Fitting a nanobody to the helical face of HxsD

How does a binder grip a surface where oily side chains sit among charges of both signs? This site on HxsD, a His-Xaa-Ser system protein from Vibrio, mixes tyrosine, leucine and valine with acidic and basic residues on its helices, beside a short, largely polar loop. A binder has to cover the nonpolar parts without burying polar groups that have no partner.

Target sequence: MDVNTSPLSFDAKIYSKDALLKASYDLAKYAVFSISMKGSDLLVSIELSSPSTNYHQLCNEFRTVVNDHELRLTIDQQTRAIKETIISAALSEAGVE

Starting nanobody (VHH): QVQLVETGGGLVQAGGSLRLSCAASGRSLSRFNLAWFRQAPGTEREFVALISRDGDTNYADSVKGRFVISRDNDKNMAYLQMNSLKSEDTAIYYCGAEYAVLPRPSRRPAEYDYWGQGTQVTVSS

In silico complex, binder last:
Amino acid sequence: MDVNTSPLSFDAKIYSKDALLKASYDLAKYAVFSISMKGSDLLVSIELSSPSTNYHQLCNEFRTVVNDHELRLTIDQQTRAIKETIISAALSEAGVE
Amino acid sequence: QVQLVETGGGLVQAGGSLRLSCAASGRSLSRFNLAWFRQAPGTEREFVALISRDGDTNYADSVKGRFVISRDNDKNMAYLQMNSLKSEDTAIYYCGAEYAVLPRPSRRPAEYDYWGQGTQVTVSS
């Protein structure tokens, strides 16, 4: 079991806690992921759940999954802004404030 | 998250051929090990074939020499070419994807992270 390896570091100005949590959930059967903050970095400590899991491969997949979720969060924010504009227009027509 | 959709199932005469396709959306399949499993009524899901992230293949003894698994990462697809079909090949066929975080690709359904909903293959005598 590869415990006490250096945590993965993510720049908090670039990466969100939400994407880290979602990636942790997606890979939960392979490891326990613990998220903390040190200065401007989000740190992820990884404790393998099984000795059969390859630590380096898991770390690579975690980074990939985080990036996928960051992209989805960006798309969701853009879509939400359009949706909220449409809803606001509809509510104004209905007389709701 | 990866959504998988199997197509290509149907009714075919014994000795015939079918090609199953597994289309993925949401994320590229290029980093996953891919596999086909099948399940006949009243049985457990059975390993058929796998192809690793690196293209290495492995087959159940019952299909070796008749079935060919392949992948096309550019199209985000996996395929199962089934030749010389027998009545015992009748089953629902499922496409599965697993993260490549184990020493070798698994033949066990429990190790697969994403599944399609299946496509029926019926082989008539």

Residues are numbered sequentially along each chain, not by an antibody scheme. All structures and binding changes here are computed predictions, with none measured in the lab.

At the start, the nanobody's CDR3 loop lays Tyr99 and Val101 against target Tyr30 and nearby side chains, while arginines in CDR1 and CDR2 pair with target Glu61 and Asp68. Each step modifies the incumbent, the best design so far, and is compared with it. Substitutions carry forward only when the variant becomes the new incumbent.

Step 1. Asp113Phe, in CDR3, gives a large predicted loss. The aspartate forms a salt bridge with target Lys29 and both hydrogen-bonds to and rests against target Tyr30. Phenylalanine is much bulkier and can make neither polar interaction. The variant has no reliable modelled pose, so either difference could be responsible.

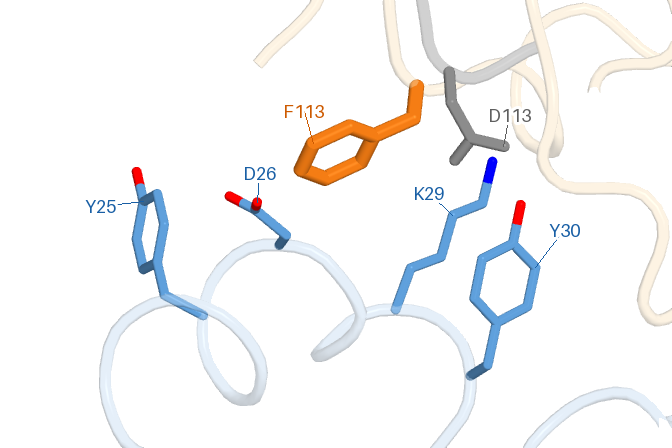
Asp113Phe near target Asp26, Lys29 and Tyr30, with the old side chain in gray, the new one in orange and target residues in blue. In every panel, a dashed line is a polar contact in that particular model; the text counts only contacts that most of the models share.

Step 2. Ala100Gln + Asp113Val, both in CDR3, leaves predicted binding about level. Position 100 trades a backbone hydrogen bond to target Gln57 for glancing contact. Val113 gives up the aspartate's polar bonds but still sits against target Lys29 and Tyr30, and elsewhere the bridge from binder Arg27 to target Asp68 disappears. Unless Gln100 is compensating, the charge at 113 is dispensable, which suggests that phenylalanine's problem is size.

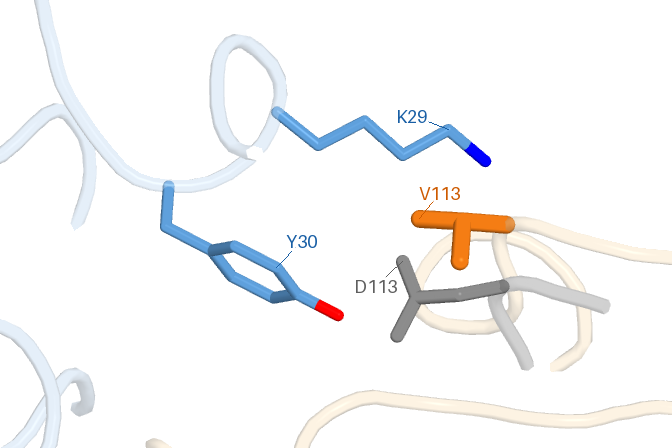
Asp113Val beside target Lys29 and Tyr30.

Step 3. Val101Gln, in CDR3, brings a large predicted loss. Valine nestles among target Tyr30, Thr53, Gln57, Leu58 and Glu61, and its backbone hydrogen-bonds to that of target Asn54. The glutamine variant cannot be placed with confidence. A longer, polar side chain probably fits poorly in this partly greasy hollow.

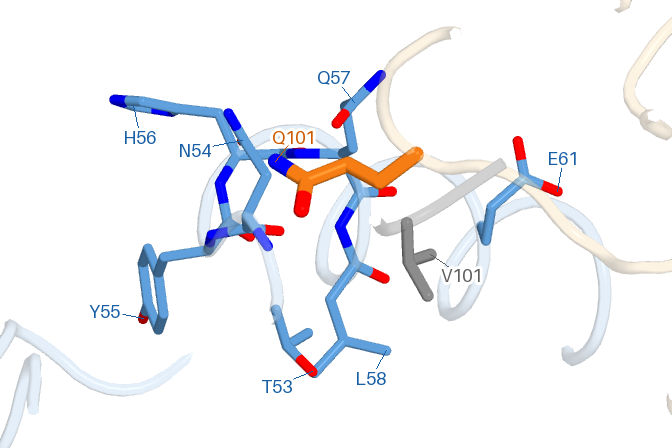
Val101Gln, overlaid on the earlier design's pose, among target residues including Thr53, Asn54, Gln57, Leu58 and Glu61.

Step 4. Arg53Ala + Asn58Asp, in CDR2, produces a predicted loss. Alanine cannot keep the arginine's salt bridge to target Glu61, whereas binder Asn58 has no consistent contact to lose. Both substitutions make the binder more negative, which may suit this acidic patch poorly, but the new pose is uncertain and their effects cannot be separated.

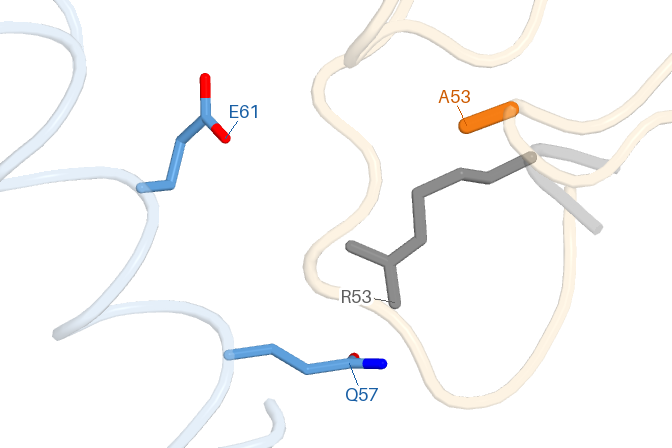
Arg53Ala near target Gln57 and Glu61.

Step 5. Pro103Ile, in CDR3, gives a large predicted gain and becomes the incumbent. Proline only leans on Ser52 in the target's loop, while isoleucine keeps that contact and adds a backbone-to-backbone hydrogen bond. Proline lacks an amide hydrogen and restricts the chain, so replacing it plausibly lets the two backbones pair. Binder Leu102 also settles against target Tyr30, although Val101 loses its packing on target Thr53.

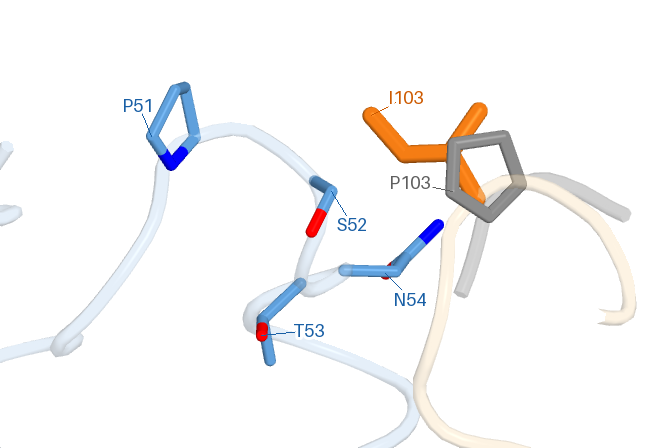
Pro103Ile alongside target Pro51, Ser52, Thr53 and Asn54.

Step 6. Tyr99His + Ile103Ser, both in CDR3, results in a large predicted loss. In the incumbent, Tyr99 lies against target Leu27, Tyr30 and Glu61, and Ile103 against target Ser52. Both replacements are smaller and more polar, and no dependable pose emerges. Lost nonpolar packing is a likely cause, though neither substitution can be singled out.

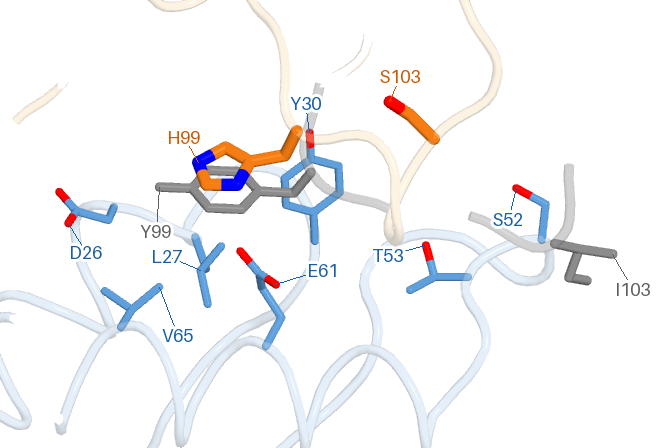
Tyr99His + Ile103Ser with target residues including Leu27, Tyr30, Ser52 and Glu61.

Step 7. Arg53Ser, in CDR2, comes out as a predicted loss. In this incumbent the arginine only grazes target Gln57 and Glu61, and serine makes no lasting contact. So small a difference hardly explains the result, though longer-range attraction between arginine and the glutamate may matter.

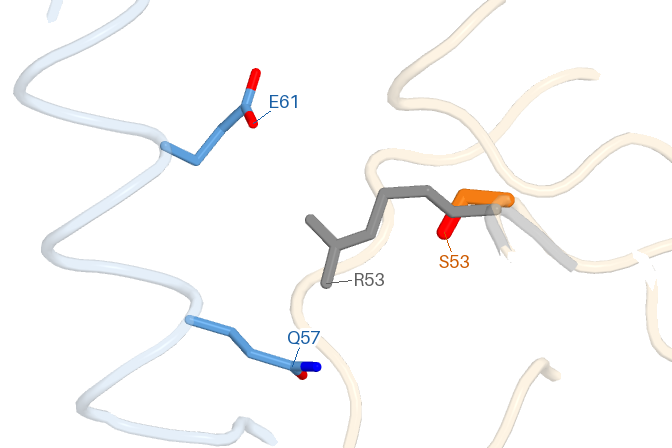
Arg53Ser near target Gln57 and Glu61.

Step 8. Ile103Pro + Arg104Glu, in CDR3, causes a large predicted loss. With proline back, the backbone bond to target Ser52 disappears, as does Leu102's contact with target Tyr30. Binder Arg53 replaces Arg27 in bridging to target Glu61. Position 104 has no steady contact in either form, so the reversal of step 5 is the likelier cause.

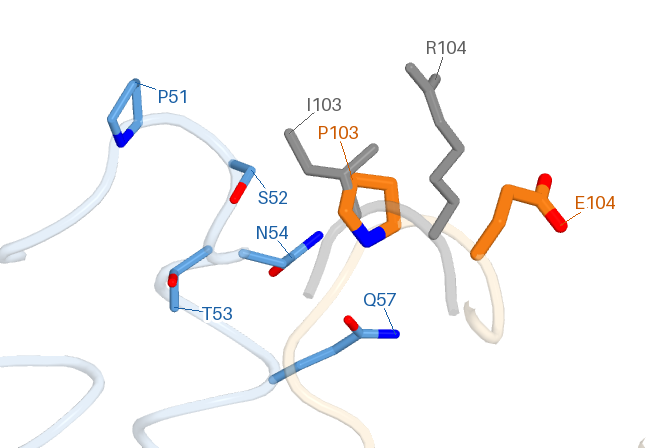
Ile103Pro + Arg104Glu with target Pro51 through Asn54, and Gln57.

Step 9. Ala110Glu, in CDR3, makes little predicted difference. Alanine's backbone hydrogen-bonds to target Lys29, whereas glutamate merely brushes that lysine, and binder Ile103 picks up contact with target Asn54. Placing an acid near a base does not guarantee a salt bridge.

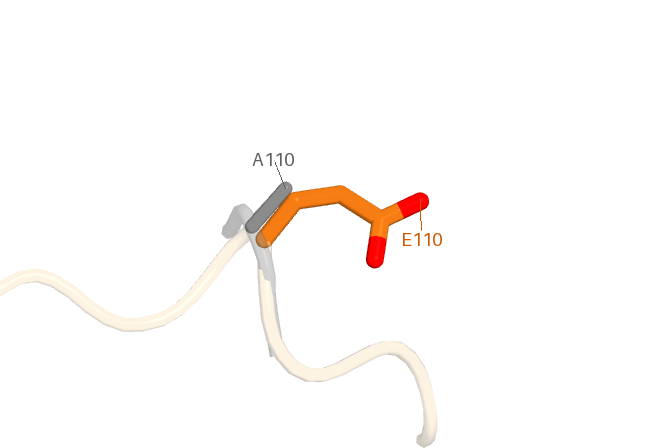
Ala110Glu, with no target residue near enough to be drawn.

Step 10. Arg31Gln, in CDR1, leads to a predicted loss. The arginine lies along target Glu61 and Thr64 and forms a salt bridge with the glutamate, which glutamine only skims. The position appears to benefit from arginine's reach and charge.

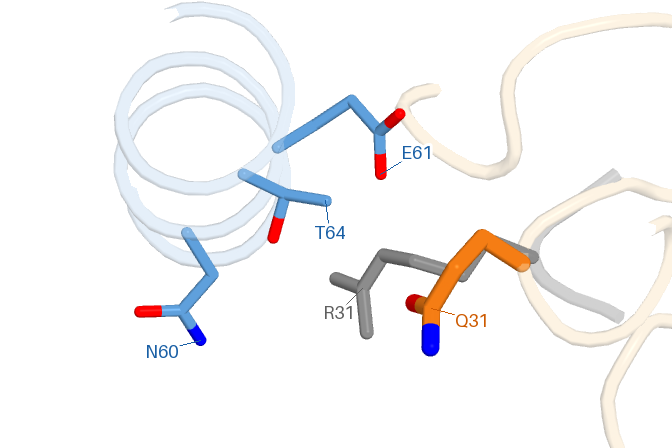
Arg31Gln beside target Asn60, Glu61 and Thr64.

Step 11. Arg53Gly + Ile103Asp, in CDR2 and CDR3, yields a predicted loss. Gly53 has no stable contact. Asp103 retains the backbone bond to target Ser52 and hydrogen-bonds to target Asn54, but no longer packs against the serine. Other contacts shift too: binder Arg31 gains a bridge to target Asp68, while Arg27 loses its bridge to target Glu61. Since removing Arg53 alone is costly in step 7, the aspartate's share is unclear.

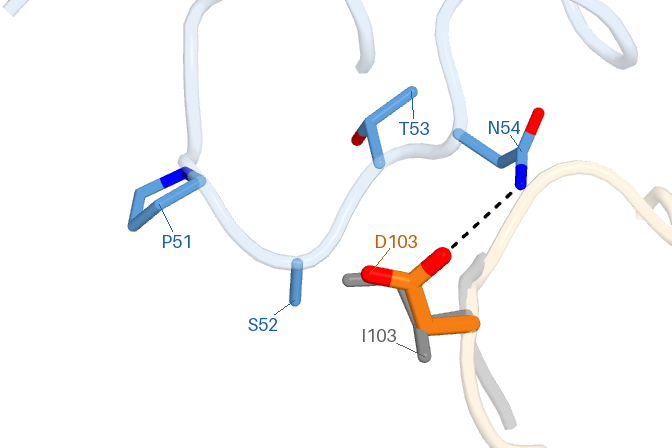
Ile103Asp alongside target Pro51, Ser52, Thr53 and Asn54.

Step 12. Arg27Asn + Leu102Ile, in CDR1 and CDR3, gives a large predicted loss. Asparagine cannot reproduce the arginine's salt bridge to target Glu61. Isoleucine branches closer to the backbone than leucine, which may spoil the fit against target Tyr30. With two substitutions and no trustworthy pose, the cause stays open.

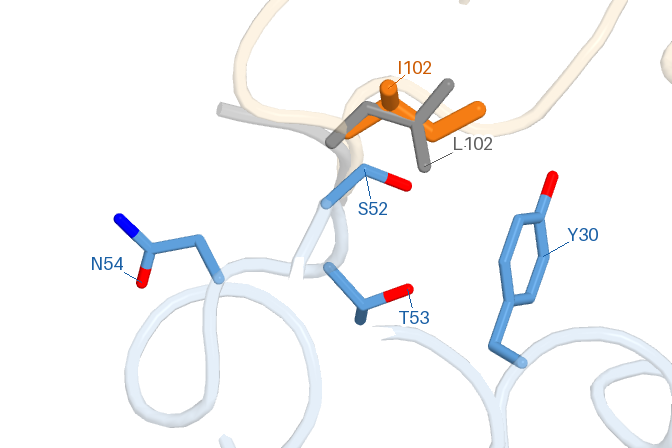
Leu102Ile near target Tyr30, Ser52, Thr53 and Asn54.

Step 13. Gly26Gln + Ala100Tyr, in CDR1 and CDR3, is predicted to be roughly neutral. Position 26 keeps its backbone bond to target Arg72. Tyr100 turns a faint contact with target Gln57 into packing and a backbone hydrogen bond, and other CDR3 contacts appear. However, target Glu61 loses its bridge to binder Arg27 and its packing with Tyr99, so the changes may cancel.

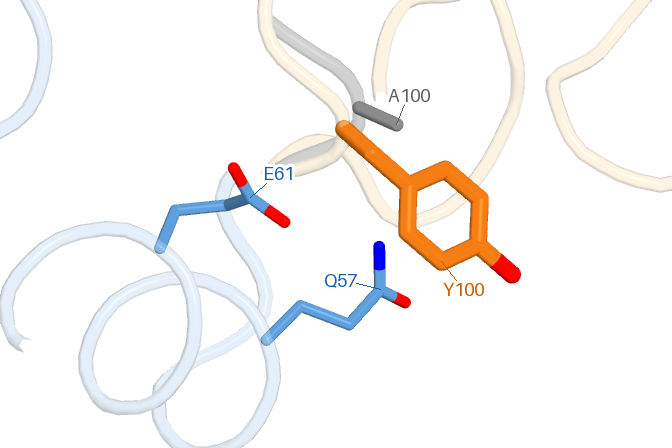
Ala100Tyr beside target Gln57 and Glu61.

Step 14. Arg104Glu + Ala110Ser, in CDR3, leaves the prediction essentially unchanged. Position 104 still makes no regular contact, and serine preserves the backbone bond to target Lys29. That Glu104 is tolerated here strengthens the case against proline in step 8.

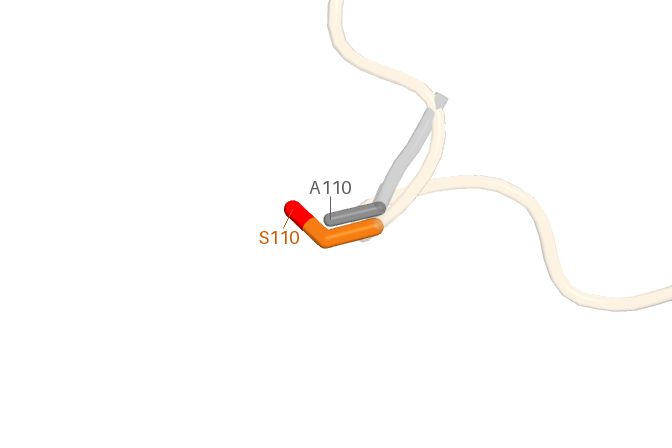
Ala110Ser, with no target residue close enough to show.

Step 15. Leu102Phe, in CDR3, brings a large predicted loss. Leucine rests against target Tyr30, and the variant has no convincing pose. Both side chains are hydrophobic, so shape is the probable issue: a broad, rigid ring may not fit between that tyrosine and the target's loop.

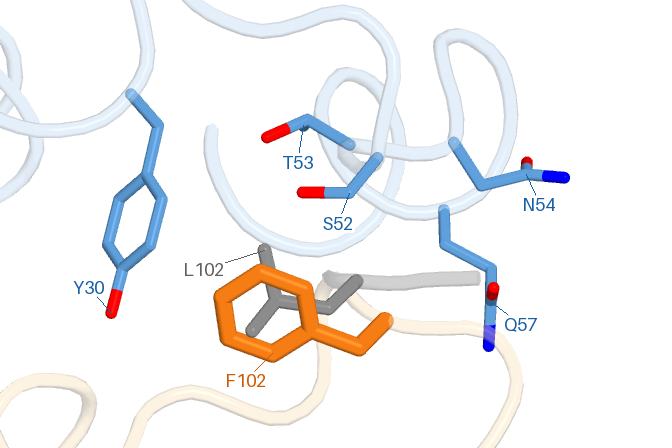
Leu102Phe with target Tyr30, Ser52, Thr53, Asn54 and Gln57.

Step 16. Glu98Ala + Glu111Gly, in CDR3, produces a predicted gain, and both substitutions join the incumbent. Position 98 gives up a marginal contact with target Tyr30. Position 111 loses its backbone bond to target Lys29, but binder Tyr112 makes one instead. Arg53 regains its bridge to target Glu61 as Arg27 and Tyr99 lose their contacts there, and Val101 again meets target Thr53. Shedding acids that form no salt bridge with the target may help, as may glycine's flexibility, but neither substitution is tested alone.

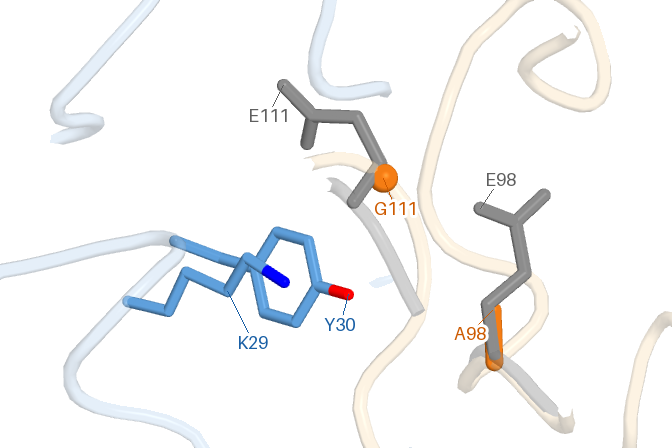
Glu98Ala + Glu111Gly near target Lys29 and Tyr30.

Step 17. Tyr112Gln, in CDR3, results in a large predicted loss. Tyrosine bonds to target Lys29 through its backbone, which glutamine could also do, yet the variant cannot be reliably positioned. The contacts do not explain this. Perhaps the ring supports the loop's own shape.

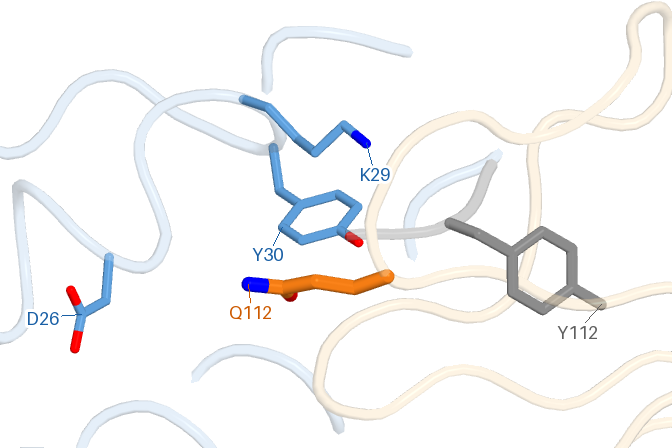
Tyr112Gln near target Asp26, Lys29 and Tyr30.

Step 18. Gly111Phe + Asp113Thr, in CDR3, comes out as a predicted loss. Phe111 gains packing and a backbone hydrogen bond with target Tyr30, but Thr113 scarcely reaches that tyrosine or target Lys29. Unlike valine in step 2, it gives up the aspartate's packing as well as its polar bonds. That may outweigh the new contacts, or losing glycine may itself be costly.

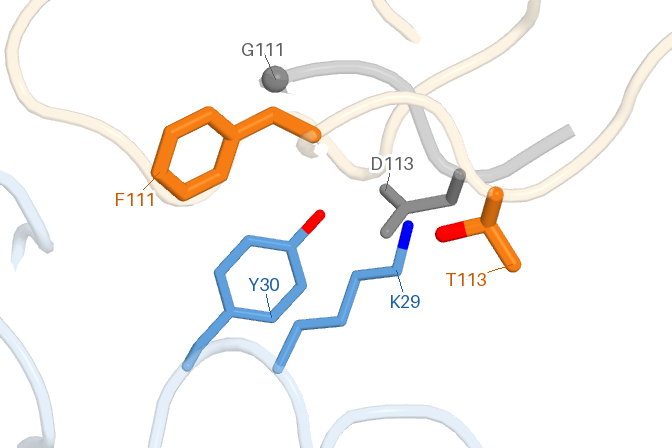
Gly111Phe + Asp113Thr beside target Lys29 and Tyr30.

The best design is the incumbent from step 16, Glu98Ala + Pro103Ile + Glu111Gly. It shows a large predicted gain over the start and has a confidently modelled interface.

Final sequence: QVQLVETGGGLVQAGGSLRLSCAASGRSLSRFNLAWFRQAPGTEREFVALISRDGDTNYADSVKGRFVISRDNDKNMAYLQMNSLKSEDTAIYYCGAAYAVLIRPSRRPAGYDYWGQGTQVTVSS

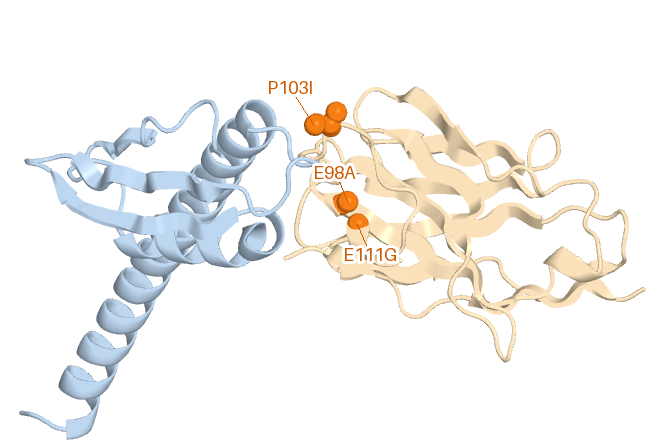
The final complex, with the target in pale blue, the binder in pale orange and side chains that differ from the start as orange spheres.

For this target, the predictions favor a closely fitted nonpolar stretch of CDR3. Aromatic Tyr99 covers target Leu27, Tyr30 and Val65, compact Val101 fills the hollow by target Leu58, and Leu102 meets target Tyr30 and Thr53. Position 103 does best with a backbone free to pair with target Ser52, and isoleucine leads the residues tried there.

Around that core, they favor arginines at binder positions 31 and 53 facing target Glu61, with Arg27 retained near target Asp68. Target Lys29 is met by binder Asp113 and the backbones of Ala110 and Tyr112, and small, neutral residues at 98 and 111 are preferred as a pair. Binder positions 26, 100, 104 and 110 appear more forgiving. The changes to avoid, by these predictions, are proline at 103, glutamine at 101 or 112, phenylalanine at 102 or 113, and removal of the arginines that face target Glu61.